# Reading mutations in an antibody Fv against an endonuclease

Target endonuclease: MTRGRKPVAAIAEAKKFAERMGYRWQENTHPDLAYDLFIFKPQMACIVRVRQTRYQIDPDAIYENLIPEDLSDVRALPFPKVIPREIWLRTQHERTWRRLRIHELSVGELEWWGPDDYTNPYSR

Starting Fv, numbered sequentially along each chain: VH: QVQLVQSGAEVKKPGASVKVSCKAFGYTFTYGYLHWVRQAPGQGLEWVGWINLKNGRTRYAQKFQGRVTMTRDTSISTAYMELSRLRSDDTAVYYCARKNFRHDDATFSWGQGTMVTVSS VL: DIQMTQSPSSVSASVGDRVTIACQASQYIFLELNWYQQRPGKAPQLLIYKASSRESGVPSRFSGSGSGTDFTLTINSLQPEDFATYYCQQYYSGILTFGGGTKLEIK

Modelled complex:
Amino acid sequence: MTRGRKPVAAIAEAKKFAERMGYRWQENTHPDLAYDLFIFKPQMACIVRVRQTRYQIDPDAIYENLIPEDLSDVRALPFPKVIPREIWLRTQHERTWRRLRIHELSVGELEWWGPDDYTNPYSR
Amino acid sequence: QVQLVQSGAEVKKPGASVKVSCKAFGYTFTYGYLHWVRQAPGQGLEWVGWINLKNGRTRYAQKFQGRVTMTRDTSISTAYMELSRLRSDDTAVYYCARKNFRHDDATFSWGQGTMVTVSS
Amino acid sequence: DIQMTQSPSSVSASVGDRVTIACQASQYIFLELNWYQQRPGKAPQLLIYKASSRESGVPSRFSGSGSGTDFTLTINSLQPEDFATYYCQQYYSGILTFGGGTKLEIK
Repeated sequence: MTRGRKPVAAIAEAKKFAERMGYRWQENTHPDLAYDLFIFKPQMACIVRVRQTRYQIDPDAIYENLIPEDLSDVRALPFPKVIPREIWLRTQHERTWRRLRIHELSVGELEWWGPDDYTNPYSR
Repeated sequence: QVQLVQSGAEVKKPGASVKVSCKAFGYTFTYGYLHWVRQAPGQGLEWVGWINLKNGRTRYAQKFQGRVTMTRDTSISTAYMELSRLRSDDTAVYYCARKNFRHDDATFSWGQGTMVTVSS
Repeated sequence: DIQMTQSPSSVSASVGDRVTIACQASQYIFLELNWYQQRPGKAPQLLIYKASSRESGVPSRFSGSGSGTDFTLTINSLQPEDFATYYCQQYYSGILTFGGGTKLEIK
């Protein structure tokens, strides 16, 4: 099975979200490492893989069934396990983001905020 | 910054349903998730679930799955939690809470709480 | 689900004392832990966020420490208004779970 193209536009959008949340970022340039952004601010750091799908995501989606290869790739990254790992998941058709925190044996869905799909009349 | 104001106390009989409201004051209602947390008399705090205020998606704690429904009406900046088939051990103060939008994204604003009493 | 184990469940102390409250997570939650103070009949009030950062208006006698799984709230030089119940709370999993609470009573 062929992996999809790197989602350049979604990654650019993700950089903007990271900045709004007070993070700086560095983009991964190593093609053999399965992440897109290292984001950081004082006392916080996180490894982010941006994943885009062509289909709508079921509200009750089981992520282990939905994105098993992405989960495997992110879990296998050669970083200390204490560094948080996330997949930021977007659909091409809905401009909807899900922020997924990747644990060794589970996935936690965190709150997502974005000014572009959710008109934000208030700045933080 | 966001102020959350909840509906008044309710007294219900076992088997009934209750619907608690949480009105947000401010212009940021549709951003983020609203959590519901309850506290039985003399007990600790227990998470009930969340609702995504933008799109209405929900997640419920396992023990409430099938009995709780969370909704929102964006036109009046109000979220609701409905709990059905009430039992005496559902007697509790029910709080709404939401994460603030600041850079830290760690802090929460809480409503004042709604006492729900279930008695025969 | 992440369990938050809080100890002690209650403590009696005098004004001026130093009090330490512990909170342990069943798995790593990094720094994503808050501490709340709750007086009877009131909603919880935030004291400490991100394990060690003091909320605006919270006196410097309150401090938080720890990371990963073991966290501590310390109250130096206890004051009369500090007698309340304290809760730890994690938010890293996308849901909120709380410690069982520590009731701080005047001796």

All structures and binding changes here are computed predictions, not measurements.

## 1. VH Arg102 and Asp105

Q: This mutant changes VH arginine 102 to lysine and VH aspartate 105 to serine. Neither CDR-H3 residue has a steady target contact. Is that a gain or a loss?

A: A predicted loss, with no reliable pose. The original residues may help shape the loop. The starting design remains the parent sequence, on which the next mutant is built.

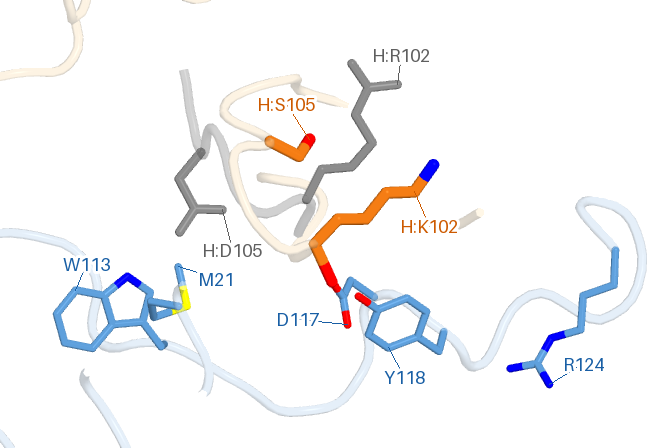
VH arginine 102 to lysine and aspartate 105 to serine, with old side chains gray, new ones orange, and target residues including Met21 and Trp113 blue. Here and below, any dashes link polar atoms that lie close in one sampled model; only those that persist from model to model count as bonds in the text.

## 2. VH Arg98 and VL Gly94

Q: VH Arg98 in CDR-H3 has no lasting contact, while VL Gly94 in CDR-L3 grazes target Glu109 and Leu110. How would you rate arginine 98 to tyrosine with glycine 94 to histidine?

A: Very harmful, by prediction. No dependable pose emerges. Either a disturbed CDR-H3 base or crowding at VL 94 could be responsible.

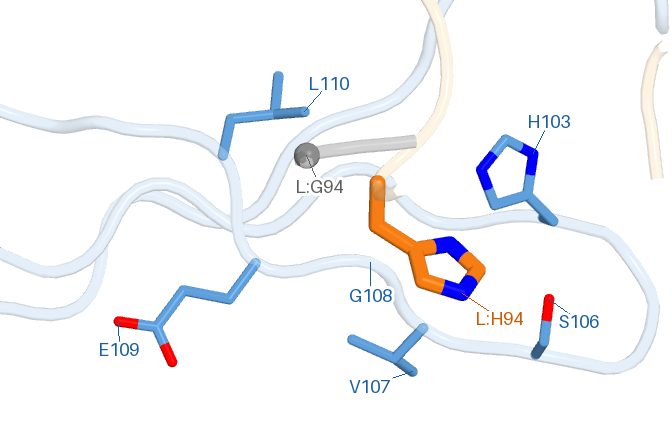
VL glycine 94 to histidine, with target His103, Glu109 and Leu110.

## 3. VH Gly32 and Asp105

Q: Take VH glycine 32 to aspartate in CDR-H1, plus VH aspartate 105 to leucine. Neither original residue steadily touches the target. Is binding stronger, poorer or comparable?

A: Predicted binding is poorer than the parent sequence's. The pose is too uncertain for contacts to explain why.

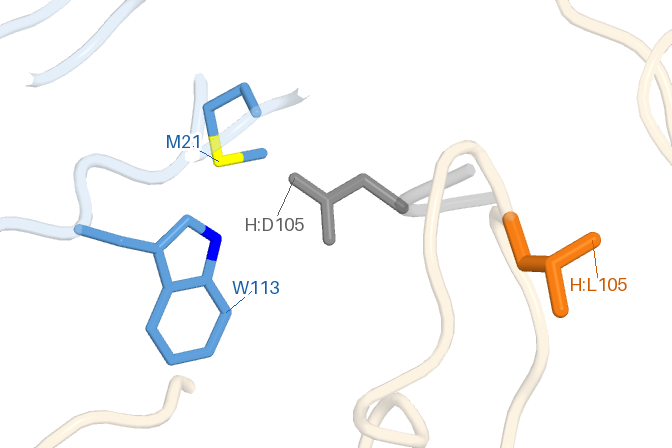
VH aspartate 105 to leucine, laid onto the parent's pose, with target Met21 and Trp113.

## 4. VH Lys54 and Phe101

Q: VH Lys54 in CDR-H2 brushes target Asp117, and VH Phe101 in CDR-H3 brushes target Trp113. Were the binder to carry lysine 54 to asparagine and phenylalanine 101 to histidine, how would it fare?

A: It is predicted to be on par with the parent sequence, which stays. In a shifted pose, VH Asn54 grazes target Thr96 and VH His101 has no steady partner. VL Phe30 gains target Gln43 and Met44, while VL Tyr92 loses target His103. These changes may cancel out.

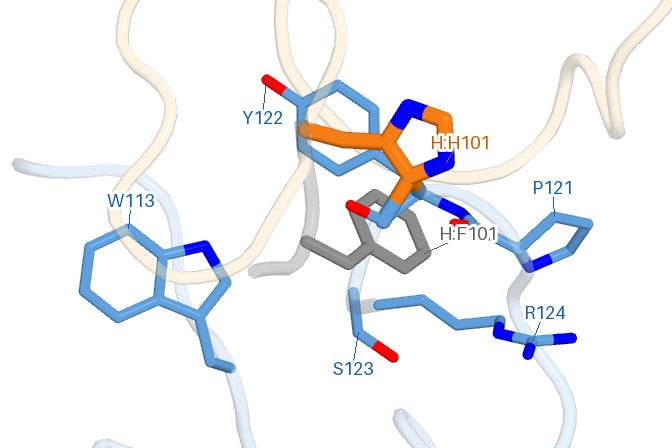
VH phenylalanine 101 to histidine, with target Trp113, Pro121 and Tyr122.

## 5. VH Tyr33 and His103

Q: VH Tyr33 in CDR-H1 hydrogen-bonds to target Glu109 and rests against Glu111. VH His103 in CDR-H3 hydrogen-bonds with target Gly22 and Lys41. How would tyrosine 33 to phenylalanine and histidine 103 to glycine change the interaction?

A: They greatly strengthen it in the model, and this mutant becomes the parent sequence. VH Phe33 lies against target Glu109, Leu110 and Glu111, its backbone hydrogen-bonding to Glu111. VH Gly103 only skims target Met21, but neighbouring VH Asp104 gains a hydrogen bond to target Tyr23. Losing the hydroxyl may let the ring settle, and glycine may free the loop, though neither effect is isolated.

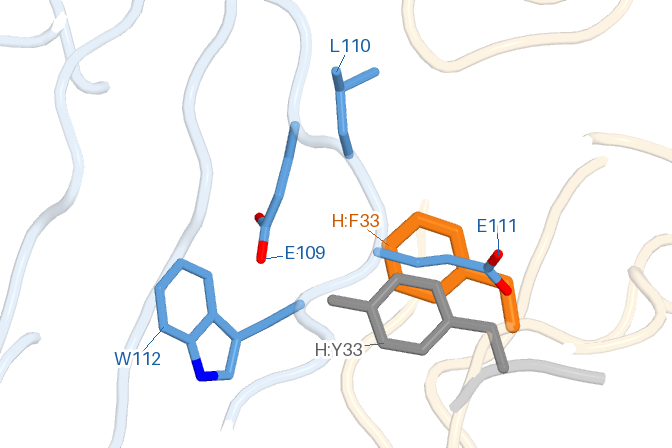
VH tyrosine 33 to phenylalanine, with target Glu109, Leu110 and Glu111.

## 6. VL Ser93 and Gly94

Q: In CDR-L3, VL Ser93 lightly touches target His103, Gly108 and Leu110, and VL Gly94 grazes target Glu109 and Leu110. Suppose serine 93 to aspartate and glycine 94 to leucine are introduced. What happens?

A: Predicted binding weakens. VL Asp93 and VL Gln27 hydrogen-bond to target His103, while VL Leu94 pairs backbones with target Glu109 and packs against it and Leu110. However, VH Phe33 loses those same two residues, and VH Lys99 loses its salt bridge to target Glu111. The new contacts may displace more useful ones.

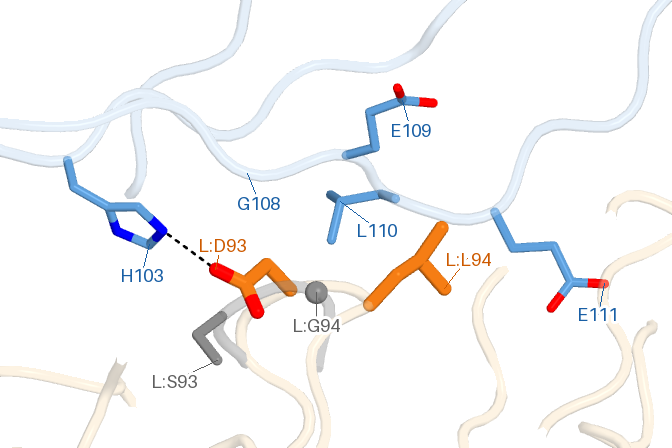
VL serine 93 to aspartate and glycine 94 to leucine, with target His103, Glu109 and Leu110.

## 7. VH Arg57 and Asp104

Q: VH Arg57 in CDR-H2 salt-bridges target Glu109, hydrogen-bonds to the Pro59 backbone and lies against like-charged Arg98. VH Asp104 bonds with target Tyr23 and Lys41. Is arginine 57 to glutamine with aspartate 104 to tyrosine a gain or a loss?

A: A large predicted loss. VH Gln57 rests on target Pro59, and VH Tyr104 hardly reaches target Lys41. Both positions lose salt bridges, as does VH Lys99, and that combined loss is a plausible cause.

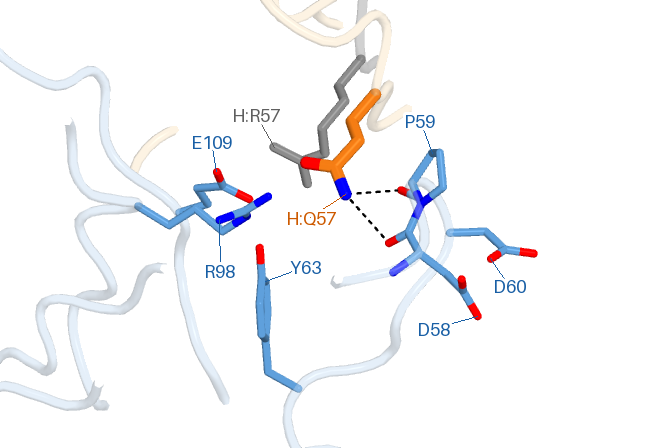
VH arginine 57 to glutamine, with target Pro59, Arg98 and Glu109.

## 8. VH Tyr31 and Arg57

Q: VH Tyr31 in CDR-H1 skims target Asp117 and Pro121, and VH Arg57 meets target Pro59, Arg98 and Glu109. How would you rate tyrosine 31 to methionine with arginine 57 to serine?

A: Neutral, by prediction, so the parent sequence stays. VH Met31 packs against target Trp113 and Asp117, and VH Ser57 against target Pro59. New packing, or less repulsion from target Arg98, may offset the missing salt bridge. This hints that losing VH Arg57 does not alone explain mutant 7.

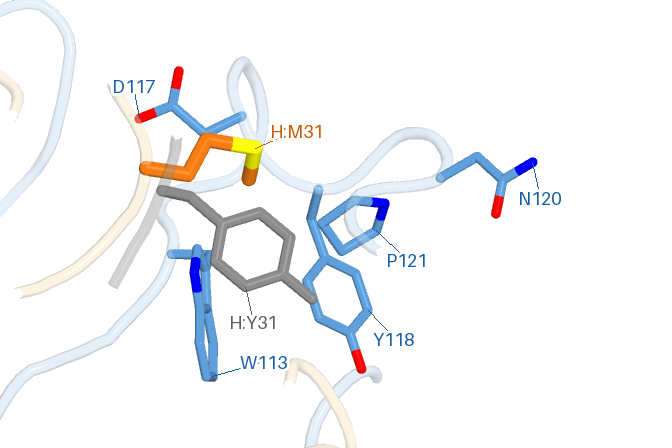
VH tyrosine 31 to methionine, with target Trp113, Asp117 and Pro121.

## 9. VH Trp50 and Lys54

Q: In CDR-H2, VH Trp50 leans on target Glu109, and VH Lys54 now salt-bridges target Asp116 and Asp117. With tryptophan 50 to serine and lysine 54 to glutamate, is binding stronger, poorer or comparable?

A: Poorer, the model predicts. The pose shifts, VH Ser50 has no steady contact, and VH Glu54 merely brushes target Tyr122. VH Asn52 gains a hydrogen bond to target Glu109, but the VH Lys99 salt bridge goes. Removing a large ring and placing an acid near acids could both hurt.

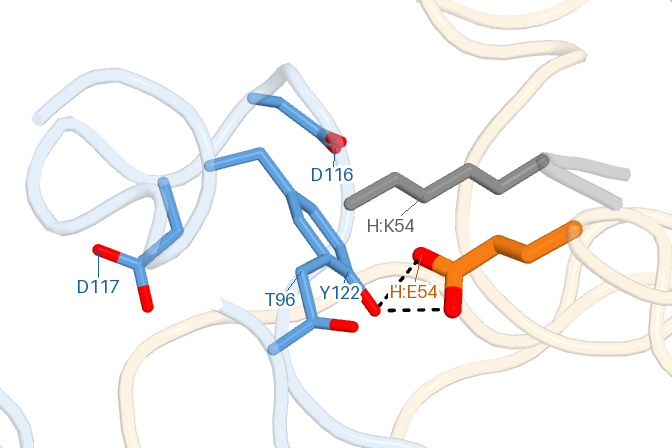
VH lysine 54 to glutamate, with target Asp116, Asp117 and Tyr122.

## 10. VH Phe101 and VL Phe30

Q: VH Phe101 packs against target Trp113 and Pro121, and VL Phe30 in CDR-L1 against target Gln43 and Met44. How would a binder carrying phenylalanine 101 to tyrosine and phenylalanine 30 to leucine fare?

A: It is expected to match the parent sequence, which is kept. VH Tyr101 moves onto target Gly114 and Pro115, and VL Leu30 onto target Pro84. This alternative packing may compensate as VH Trp50 loses target Glu109 and VH Lys99 loses its salt bridge.

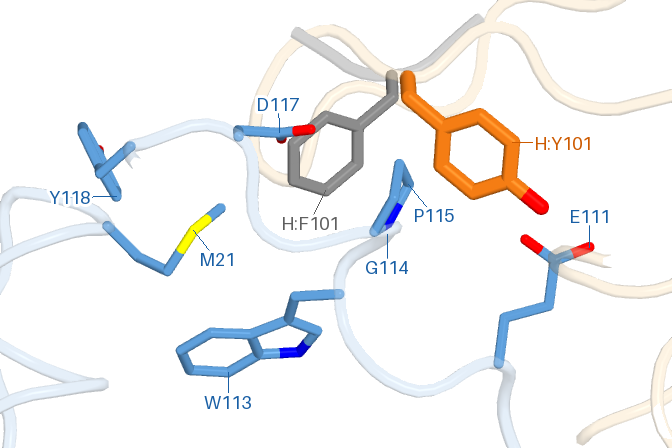
VH phenylalanine 101 to tyrosine, with target Trp113, Gly114 and Pro115.

## 11. VH Tyr27 and Phe33

Q: In CDR-H1, VH Tyr27 has no steady contact, while VH Phe33 covers target Glu109 through Glu111. How would tyrosine 27 to asparagine and phenylalanine 33 to tyrosine change the interaction?

A: They weaken the modelled interaction. VH Tyr33 regains its hydrogen bond to target Glu109 but stops packing against Glu109 and Leu110, and the VH Lys99 salt bridge disappears. Packing may suit this spot better than a hydroxyl does, although VH Asn27 could also unsettle the loop.

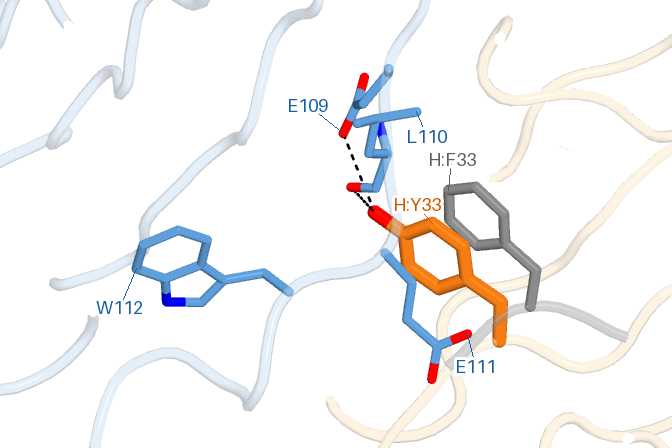
VH phenylalanine 33 to tyrosine, with target Glu109, Leu110 and Glu111.

## 12. VH Lys99 and VL Gly94

Q: VH Lys99 in CDR-H3 lies against and salt-bridges target Glu111, while VL Gly94 skims target Glu109 and Leu110. Suppose lysine 99 to tyrosine and glycine 94 to alanine are introduced. What happens?

A: Predicted binding falls sharply, leaving no trustworthy pose. A bulky neutral ring probably suits target Glu111 poorly, though alanine may also strain CDR-L3.

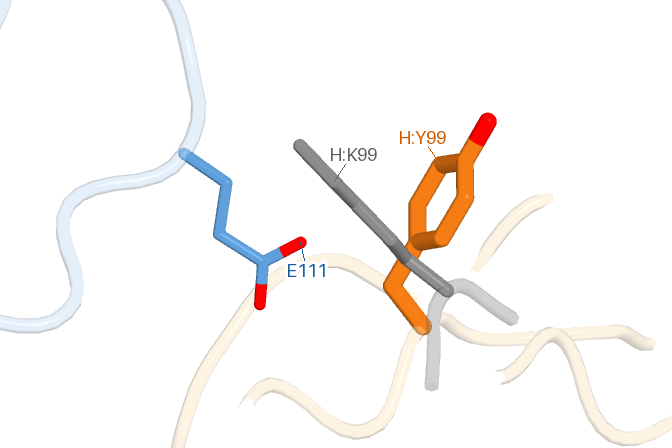
VH lysine 99 to tyrosine, with target Glu111.

## 13. VH Thr28 and VL Tyr28

Q: VH Thr28 in CDR-H1 has no lasting contact here, and VL Tyr28 in CDR-L1 rests on target Val82. Is threonine 28 to glutamine with tyrosine 28 to histidine a gain or a loss?

A: A predicted gain, and this mutant becomes the parent sequence. VH Gln28 likewise lacks a partner, VL His28 keeps target Val82, and the VL Ser93 backbone gains a hydrogen bond to target His103. That bond may help, but the mutated residues' own contacts do not explain the gain.

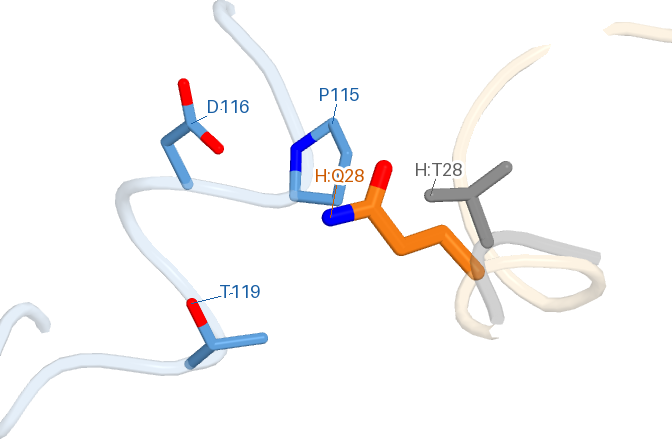
VH threonine 28 to glutamine, the old binder laid onto the new pose, with target Pro115, Asp116 and Thr119.

## 14. VH Tyr31 and Arg57

Q: VH Tyr31 now has no steady contact. VH Arg57 hydrogen-bonds to the backbones of target Pro59 and Ala61, rests on Tyr63 and salt-bridges Glu109, near Arg98. How would you rate tyrosine 31 to isoleucine with arginine 57 to lysine?

A: Harmful, by prediction. VH Lys57 keeps only the salt bridge. VH Ile31 meets target Asp117, VH His35 bonds to target Glu111, and VH Phe101 reaches target Trp113. These gains may not repay arginine's lost contacts, though mutant 8 tolerates serine at VH 57, so the cause is uncertain.

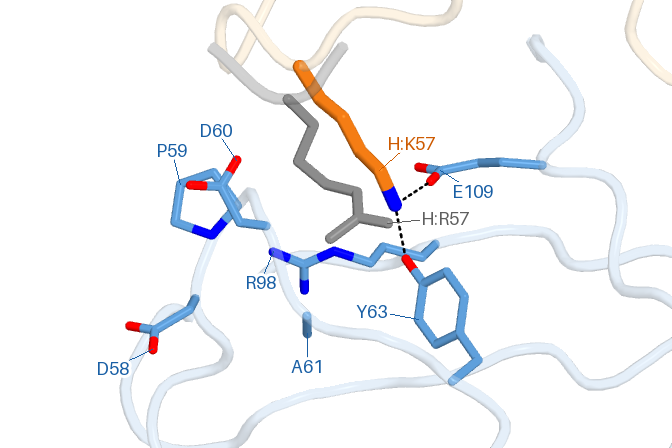
VH arginine 57 to lysine, with target Pro59, Ala61, Tyr63 and Glu109.

## What this target wants

The best design is mutant 13, predicted to bind far better than the start, with moderate confidence in its interface. It carries VH Gln28, Phe33 and Gly103, plus VL His28.

Its sequence: VH: QVQLVQSGAEVKKPGASVKVSCKAFGYQFTYGFLHWVRQAPGQGLEWVGWINLKNGRTRYAQKFQGRVTMTRDTSISTAYMELSRLRSDDTAVYYCARKNFRGDDATFSWGQGTMVTVSS VL: DIQMTQSPSSVSASVGDRVTIACQASQHIFLELNWYQQRPGKAPQLLIYKASSRESGVPSRFSGSGSGTDFTLTINSLQPEDFATYYCQQYYSGILTFGGGTKLEIK

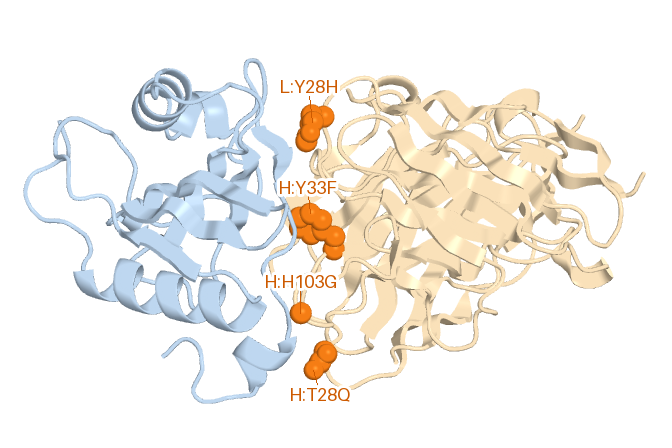
The whole final complex, target pale blue and binder pale orange, with side chains that differ from the start as orange spheres.

The predictions favor aromatic rings and positive charges around target Glu109 through Glu111. VH Phe33, Trp50 and Phe101 supply the packing, while VH Arg57 and Lys99 supply salt bridges. Binder acids meet the target's bases: VH Asp104 pairs with Lys41, and VL Glu32 with Arg101. Rings at VL 28, 30 and 92 cover target Val82 through Pro84, and a small, flexible residue appears to suit VH 103.

The predictions disfavor enlarging VL Gly94, replacing VH Asp105, putting tyrosine in place of charged VH 98, 99 or 104, and shrinking VH Trp50 while making VH 54 acidic. Because every mutant pairs two mutations, these remain inferences about individual positions. Extra contacts seem a poor trade when they displace the packing on target Glu109 and Leu110.